# Side-chain substitutions in a nanobody modelled against a UTRA domain-containing protein

## The starting interface

The starting design was a 115-residue nanobody (VHH), placed against the strands and C-terminal tail of a sequence from a UTRA domain-containing protein of the Pseudonocardiaceae. All structures and outcomes described here were predicted computationally, and none was tested by experiment.

Target sequence: MLTVHQVRLRHEDELMAIPEVVAVTEHENAEMPLIRVFITGRPQRARIPAVLDGYPVEVLIRRKRPF

Starting nanobody sequence: EVQLVESGGGLVQAGESLRLSCAASGSISDDYEIGWYRQPPGKQREGVAAIVPGGKTYYAESVKGRFAISKANAKNTVYLQMNSLRPEDTAVYYCKVDDLIRDYWGQGTQVTVSS

Structure prediction before any mutation:
Amino acid sequence: MLTVHQVRLRHEDELMAIPEVVAVTEHENAEMPLIRVFITGRPQRARIPAVLDGYPVEVLIRRKRPF
Amino acid sequence: EVQLVESGGGLVQAGESLRLSCAASGSISDDYEIGWYRQPPGKQREGVAAIVPGGKTYYAESVKGRFAISKANAKNTVYLQMNSLRPEDTAVYYCKVDDLIRDYWGQGTQVTVSS
Repeated sequence: MLTVHQVRLRHEDELMAIPEVVAVTEHENAEMPLIRVFITGRPQRARIPAVLDGYPVEVLIRRKRPF
Repeated sequence: EVQLVESGGGLVQAGESLRLSCAASGSISDDYEIGWYRQPPGKQREGVAAIVPGGKTYYAESVKGRFAISKANAKNTVYLQMNSLRPEDTAVYYCKVDDLIRDYWGQGTQVTVSS
């Protein structure tokens, strides 16, 4: 069974190749680890899977610059 | 809930260096936005440096090449290395963590740079 960290590393390059994607991270919490994919602008249904190797994928819209 | 405590501020001469630390009470994650902001006397708070989700760093133009933000997730600590300090860097410096739900701010640490 792959950890969420290993799954992120396994898929990161493919996800980052999608033009709208600006970051891919893993998120640990007590109940459910997950992969987060950060996109900019309007997500024209960037083809991001809802699950990767058994872990949920959460797609979030974030500004590219913090300030 | 995350509590943040800044330290490392003080009074220094222009050209000197300071390193600010921000101790977090909870885990710091690679999906958090983490930053340093400052409020100069009589001015609005402004961004100084940040690490965004995925690890990319950003700096205000006025500090590029002089300041460096870093983090040590294993120590729940964020740092700001400030080199070649100038009187205009005088401000209260605040650590911020954005866990994608809310912003957490420290109480601030005073940095005063005399000429």

Residues are numbered sequentially along each chain, without an antibody numbering scheme. On the target's strands, D31 of the binder's CDR1 lay against T25, R36 and F38, with a hydrogen bond to H27 and a salt bridge to R36. Binder residues P53 (CDR2) and L100 (CDR3) also met target F38. The target's tail, from K64 to F67, rested on the binder's framework residue Y37 and on A50, V52 and Y58 of CDR2. Between these patches, binder E33 and D98 paired with target R62, while target R63 lay near both E33 and the like-charged K96 of the binder.

Each mutant was built on the current lead, the best design up to that point, and compared with it.

## CDR1 and CDR2 along the target's tail and neighbouring strands

Y58F removed the hydroxyl from a binder tyrosine that lay against target R65 and P66 and hydrogen-bonded to the backbone of K64. The predicted outcome for engagement of the target was essentially no change, and the starting design was retained. The phenylalanine kept the packing without the hydrogen bond, and binder E33 lost its salt bridges, while K96 no longer sat close to target R63. The ring seemed to matter more than its hydroxyl.

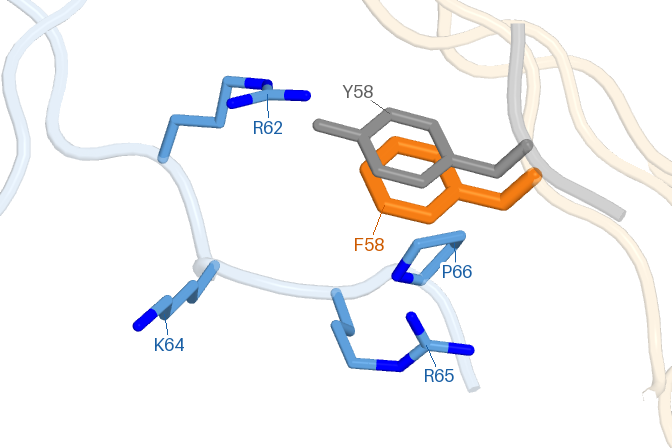
Y58F near target R62, K64, R65 and P66, with the old side chain in gray, the new one in orange and target residues in blue. Dashes in these pictures mark polar contacts in a single prediction; only those that persist from model to model count as bonds in the text.

P53Y replaced the CDR2 proline that rested on target F38. In its presence, predicted binding appeared diminished. The mutant could not be placed with confidence, so its contacts offered no explanation, although a tyrosine may be too large here or the loop may need the proline's rigidity.

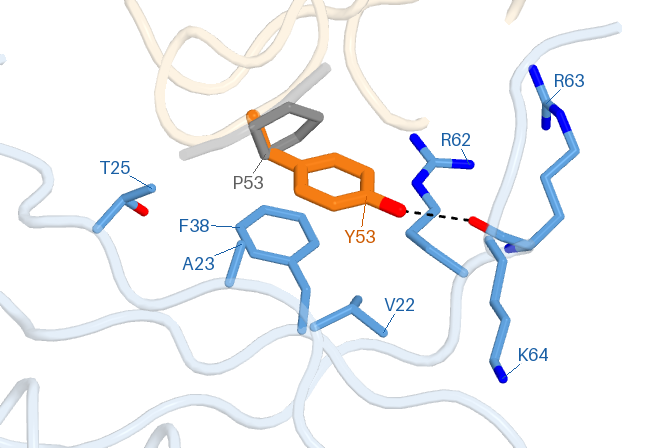
P53Y among target residues including A23, T25, F38 and R62.

E33Q neutralized the binder glutamate that bridged target R62 and R63 and touched P66. The variant was predicted to bind about as strongly and was not adopted. Glutamine kept only the P66 contact. Elsewhere, binder Y37 left target F67, binder L100 left target R62, and binder D30 approached the like-charged target E26. The close approach of binder K96 to target R63 also disappeared, which may have offset some of these costs. The salt bridges were apparently dispensable.

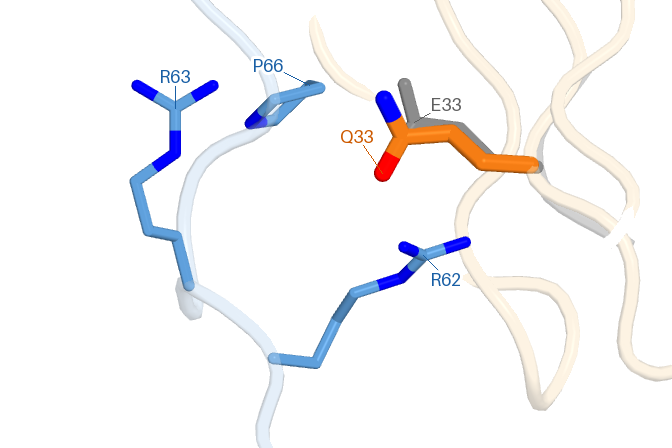
E33Q beside target R62, R63 and P66.

Y58K put a lysine in place of the binder ring that lay along target K64, R65 and P66. Its predicted affinity came out far behind that of the current lead, and no reliable pose emerged. Since phenylalanine had been tolerated, the likely causes were the loss of a flat packing surface and the addition of positive charge beside an already basic tail.

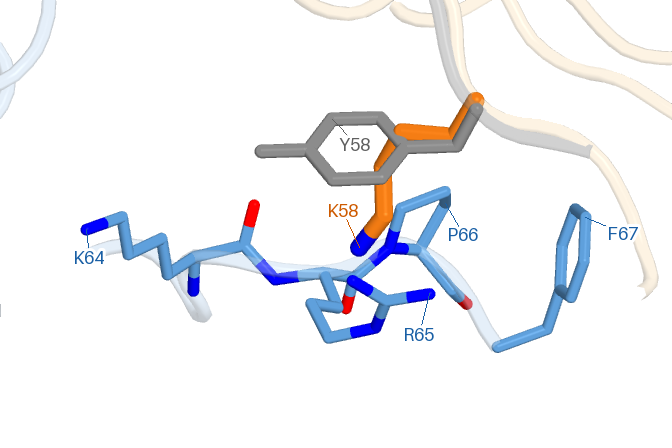
Y58K laid onto the earlier design's pose, with target K64, R65, P66 and F67.

E33M exchanged the binder's partner for target R62, R63 and P66 for a hydrophobic side chain. The computed outcome was a loss, with the placement of the nanobody uncertain. Glutamine had also lacked the charge, so the more plausible inference was that this site beside the arginines prefers a polar group.

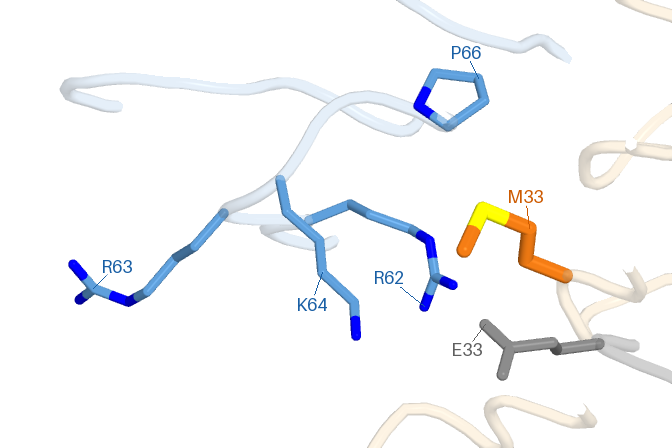
E33M with target R62, R63, K64 and P66.

## CDR3 and CDR1 over the strand face

L100Y introduced an aromatic ring where the CDR3 leucine touched target R36, F38 and R62. With this substitution, modelled binding appeared enhanced, and the mutant became the current lead. The tyrosine lay against F38, L60 and R62. Binder E33 and D98 gave up their salt bridges to target R62, which now packed against binder V52 and hydrogen-bonded to the backbone of binder P53. Binder Y32 also gained a hydrogen bond to target N29. The larger ring probably covered the hydrophobic patch more fully and helped R62 settle against CDR2.

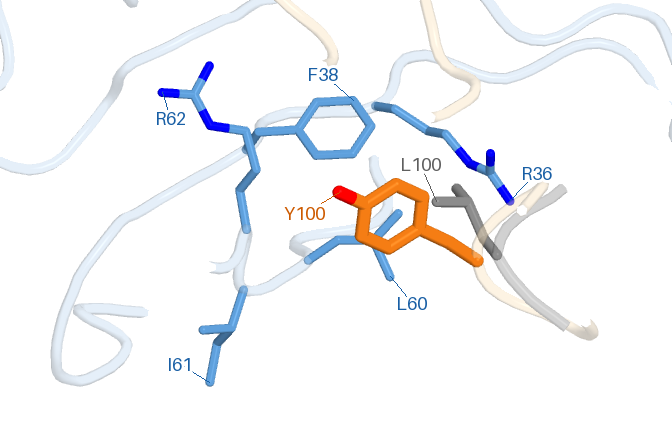
L100Y with target R36, F38, L60, I61 and R62.

Y32P replaced the CDR1 tyrosine that now hydrogen-bonded to target N29. The variant was predicted to bind much less strongly. The proline made no lasting contact, and neighbouring D31 lost its hydrogen bond to target H27 and its packing on H27 and R36, with binder D30 taking over at H27. Proline's restricted backbone probably shifted the loop, spreading the cost beyond position 32.

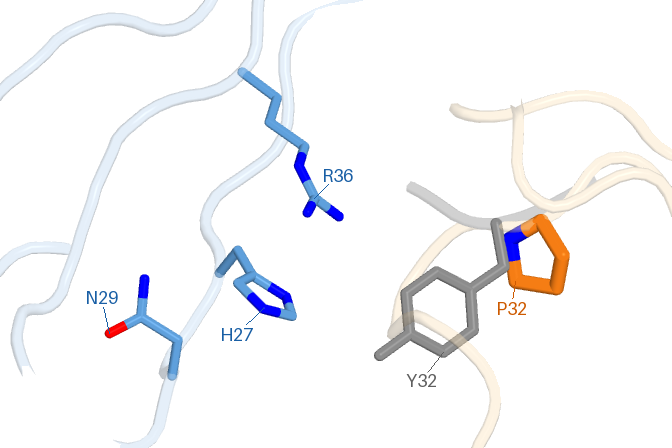
Y32P near target H27, N29 and R36.

## CDR2 and the margins of the interface

Y58F was then made in the L100Y background, where the binder tyrosine still met target R65, P66 and the K64 backbone. Its predicted affinity came out ahead, and L100Y+Y58F became the current lead. The phenylalanine again lacked the hydrogen bond, but this time packed against K64 as well as R65 and P66. That closer fit may explain why a substitution that had been neutral in the starting design helped here.

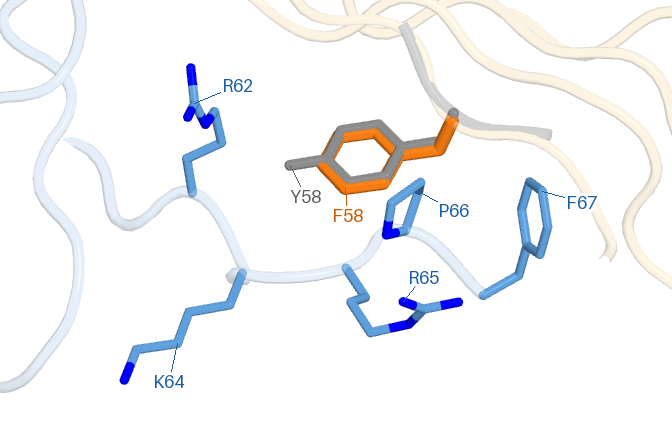
Y58F in the L100Y background, with target R62, K64, R65, P66 and F67.

I101V shortened a CDR3 residue that only grazed target R36. The predicted outcome was no appreciable change, and the current lead was kept. Valine made the same marginal contact, suggesting that the missing carbon had contributed little.

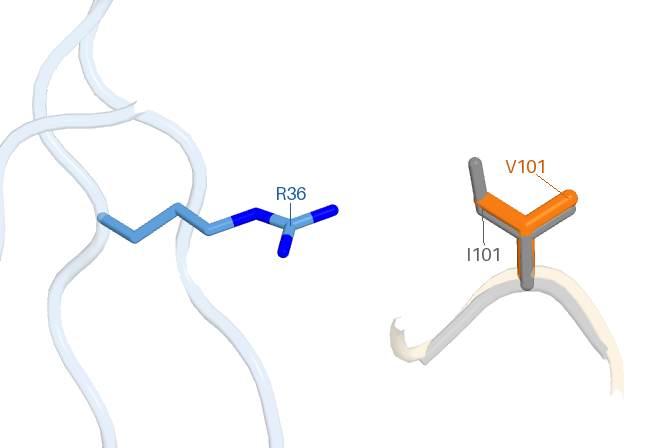
I101V beside target R36.

K56R exchanged one basic side chain for another at a CDR2 position with no persistent target contact. In its presence, predicted binding appeared greatly diminished. The arginine did not engage the target either, and binder P53 lost its packing on target R62. An indirect effect on the loop was possible, but the contacts did not account for so large a loss.

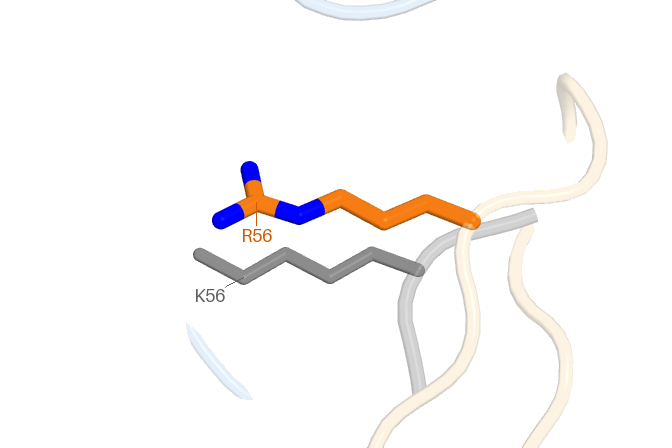
K56R, with no target residue close enough to be drawn.

P53L replaced the binder proline that now packed on target F38 and R62 and hydrogen-bonded to R62 through its backbone. The variant was expected to bind far less strongly. Leucine kept the packing but not the hydrogen bond. Binder D31 also shifted, gaining a hydrogen bond to target T25 while losing its contacts with H27 and its packing on R36. Together with P53Y, this suggested that the compact, rigid proline helped position both CDR2 and CDR1.

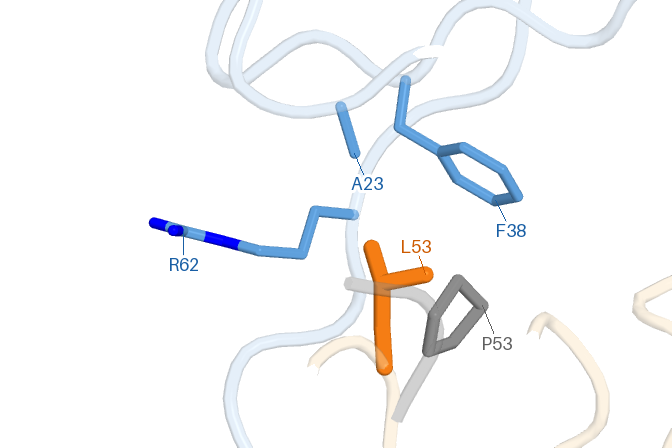
P53L with target A23, F38 and R62.

D30N removed the charge from a CDR1 residue that brushed target T25. Its computed affinity came out about even with that of the current lead, which was retained. Asparagine remained just as peripheral, so the charge here probably mattered little.

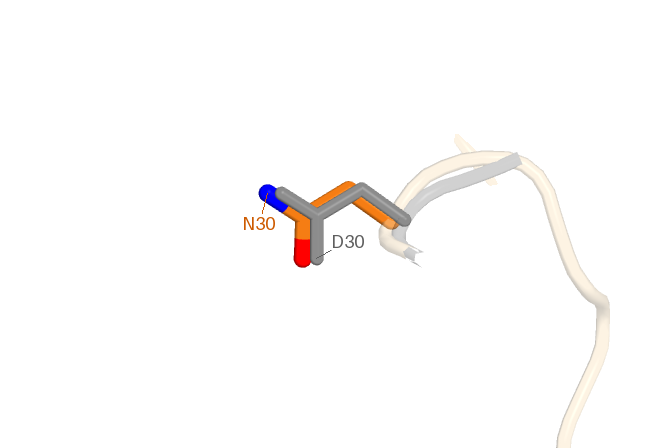
D30N, with no target residue near enough to be shown.

Y59H placed a smaller ring at a CDR2 position that scarcely reached target F67. The modelled outcome was again little change, and the substitution was not carried forward. Histidine made similarly slight contact, as would be expected at the rim of an interface.

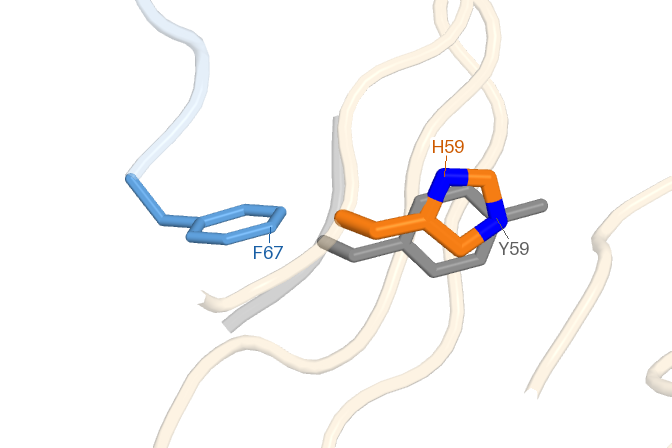
Y59H near target F67.

## CDR1 and CDR2 against the strands and terminal residues

D31E lengthened the binder aspartate that lay against target T25, H27, R36 and F38, hydrogen-bonding to H27 and pairing with R36. With it, predicted binding appeared sharply diminished. Glutamate preserved all these contacts, but the backbone hydrogen bond from binder D99 to target R36, present in the current lead, was lost. The extra methylene may have displaced R36, although the contacts explained the size of the effect only in part.

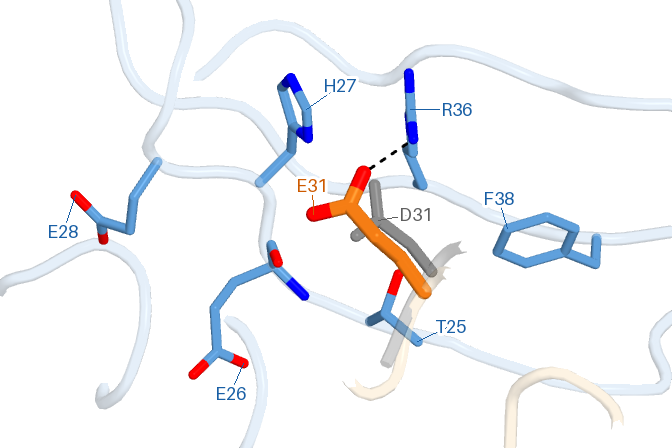
D31E among target T25, E26, H27, E28, R36 and F38.

A50V added a branched side chain where the binder alanine lay against target P66 and F67. The variant was predicted to bind much less strongly, and no dependable pose was obtained. The tail probably sat too close to this position to admit anything bulkier.

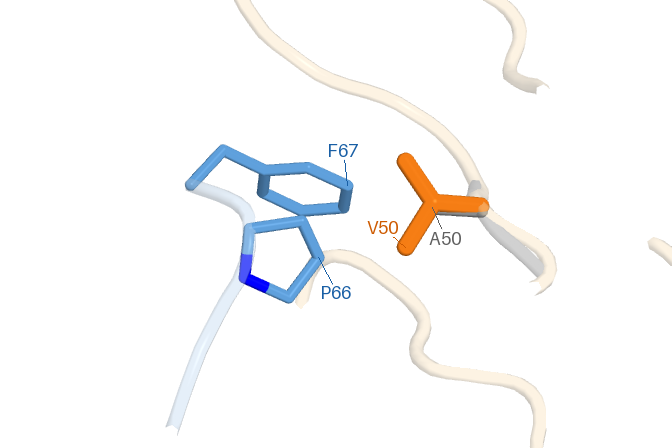
A50V laid onto the earlier design's pose, with target P66 and F67.

G54Y gave a large side chain to a CDR2 glycine that lightly touched target A23 and R62. Its predicted affinity came out far behind that of the current lead. The tyrosine packed on target A23 and T25, but binder P53 lost its packing on target R62. The new surface apparently did not compensate for disturbing a turn that may depend on glycine's backbone freedom.

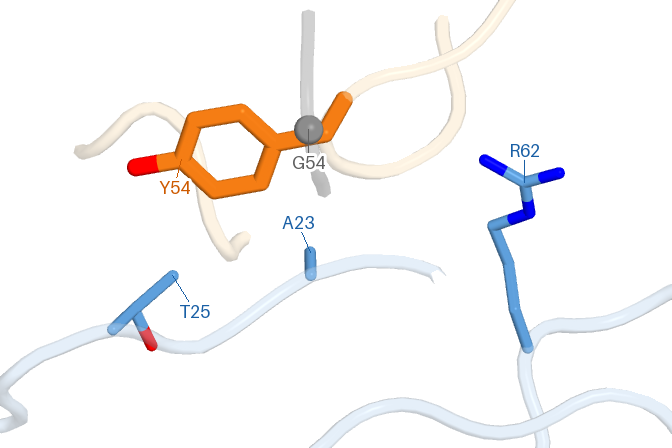
G54Y with target A23, T25 and R62.

## What the target favors in a binder

The best design overall was L100Y+Y58F. Its predicted binding was far better than that of the starting design, although its interface was modelled with only moderate confidence.

Final nanobody sequence: EVQLVESGGGLVQAGESLRLSCAASGSISDDYEIGWYRQPPGKQREGVAAIVPGGKTFYAESVKGRFAISKANAKNTVYLQMNSLRPEDTAVYYCKVDDYIRDYWGQGTQVTVSS

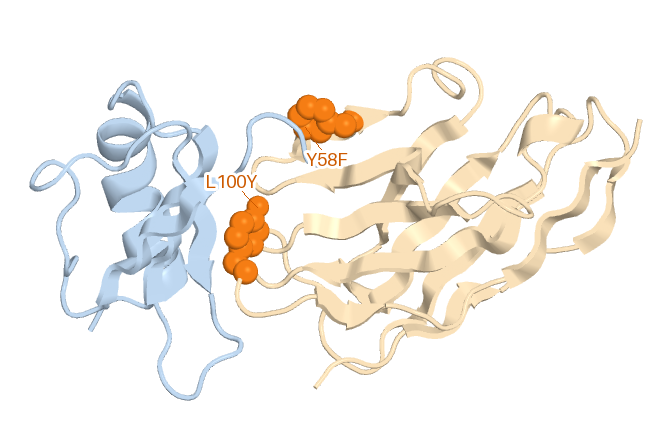
The whole final complex, with the target in pale blue, the binder in pale orange and the side chains that differ from the start as orange spheres.

On the strand face, the predictions favored tyrosine at binder position 100, covering target F38, L60 and R62. They also favored the short aspartate at 31 against target H27 and R36, with binder Y32 reaching target N29 and the backbone of binder D99 meeting target R36. Target R62 appeared well served by binder V52 and P53, even without its original salt bridges. Along the tail, the predictions favored an aromatic ring at binder position 58, preferably phenylalanine once Y100 was present, and a small alanine at 50 beside target P66 and F67, with binder Y37 also supporting F67.

Conservative substitutions at binder positions 30, 59 and 101 made little predicted difference, as did glutamine at 33 in the starting design. The predictions argued against added bulk at 50, 53 and 54, a longer acid at 31, proline at 32, methionine at 33, lysine at 58 and, for unclear reasons, arginine at 56.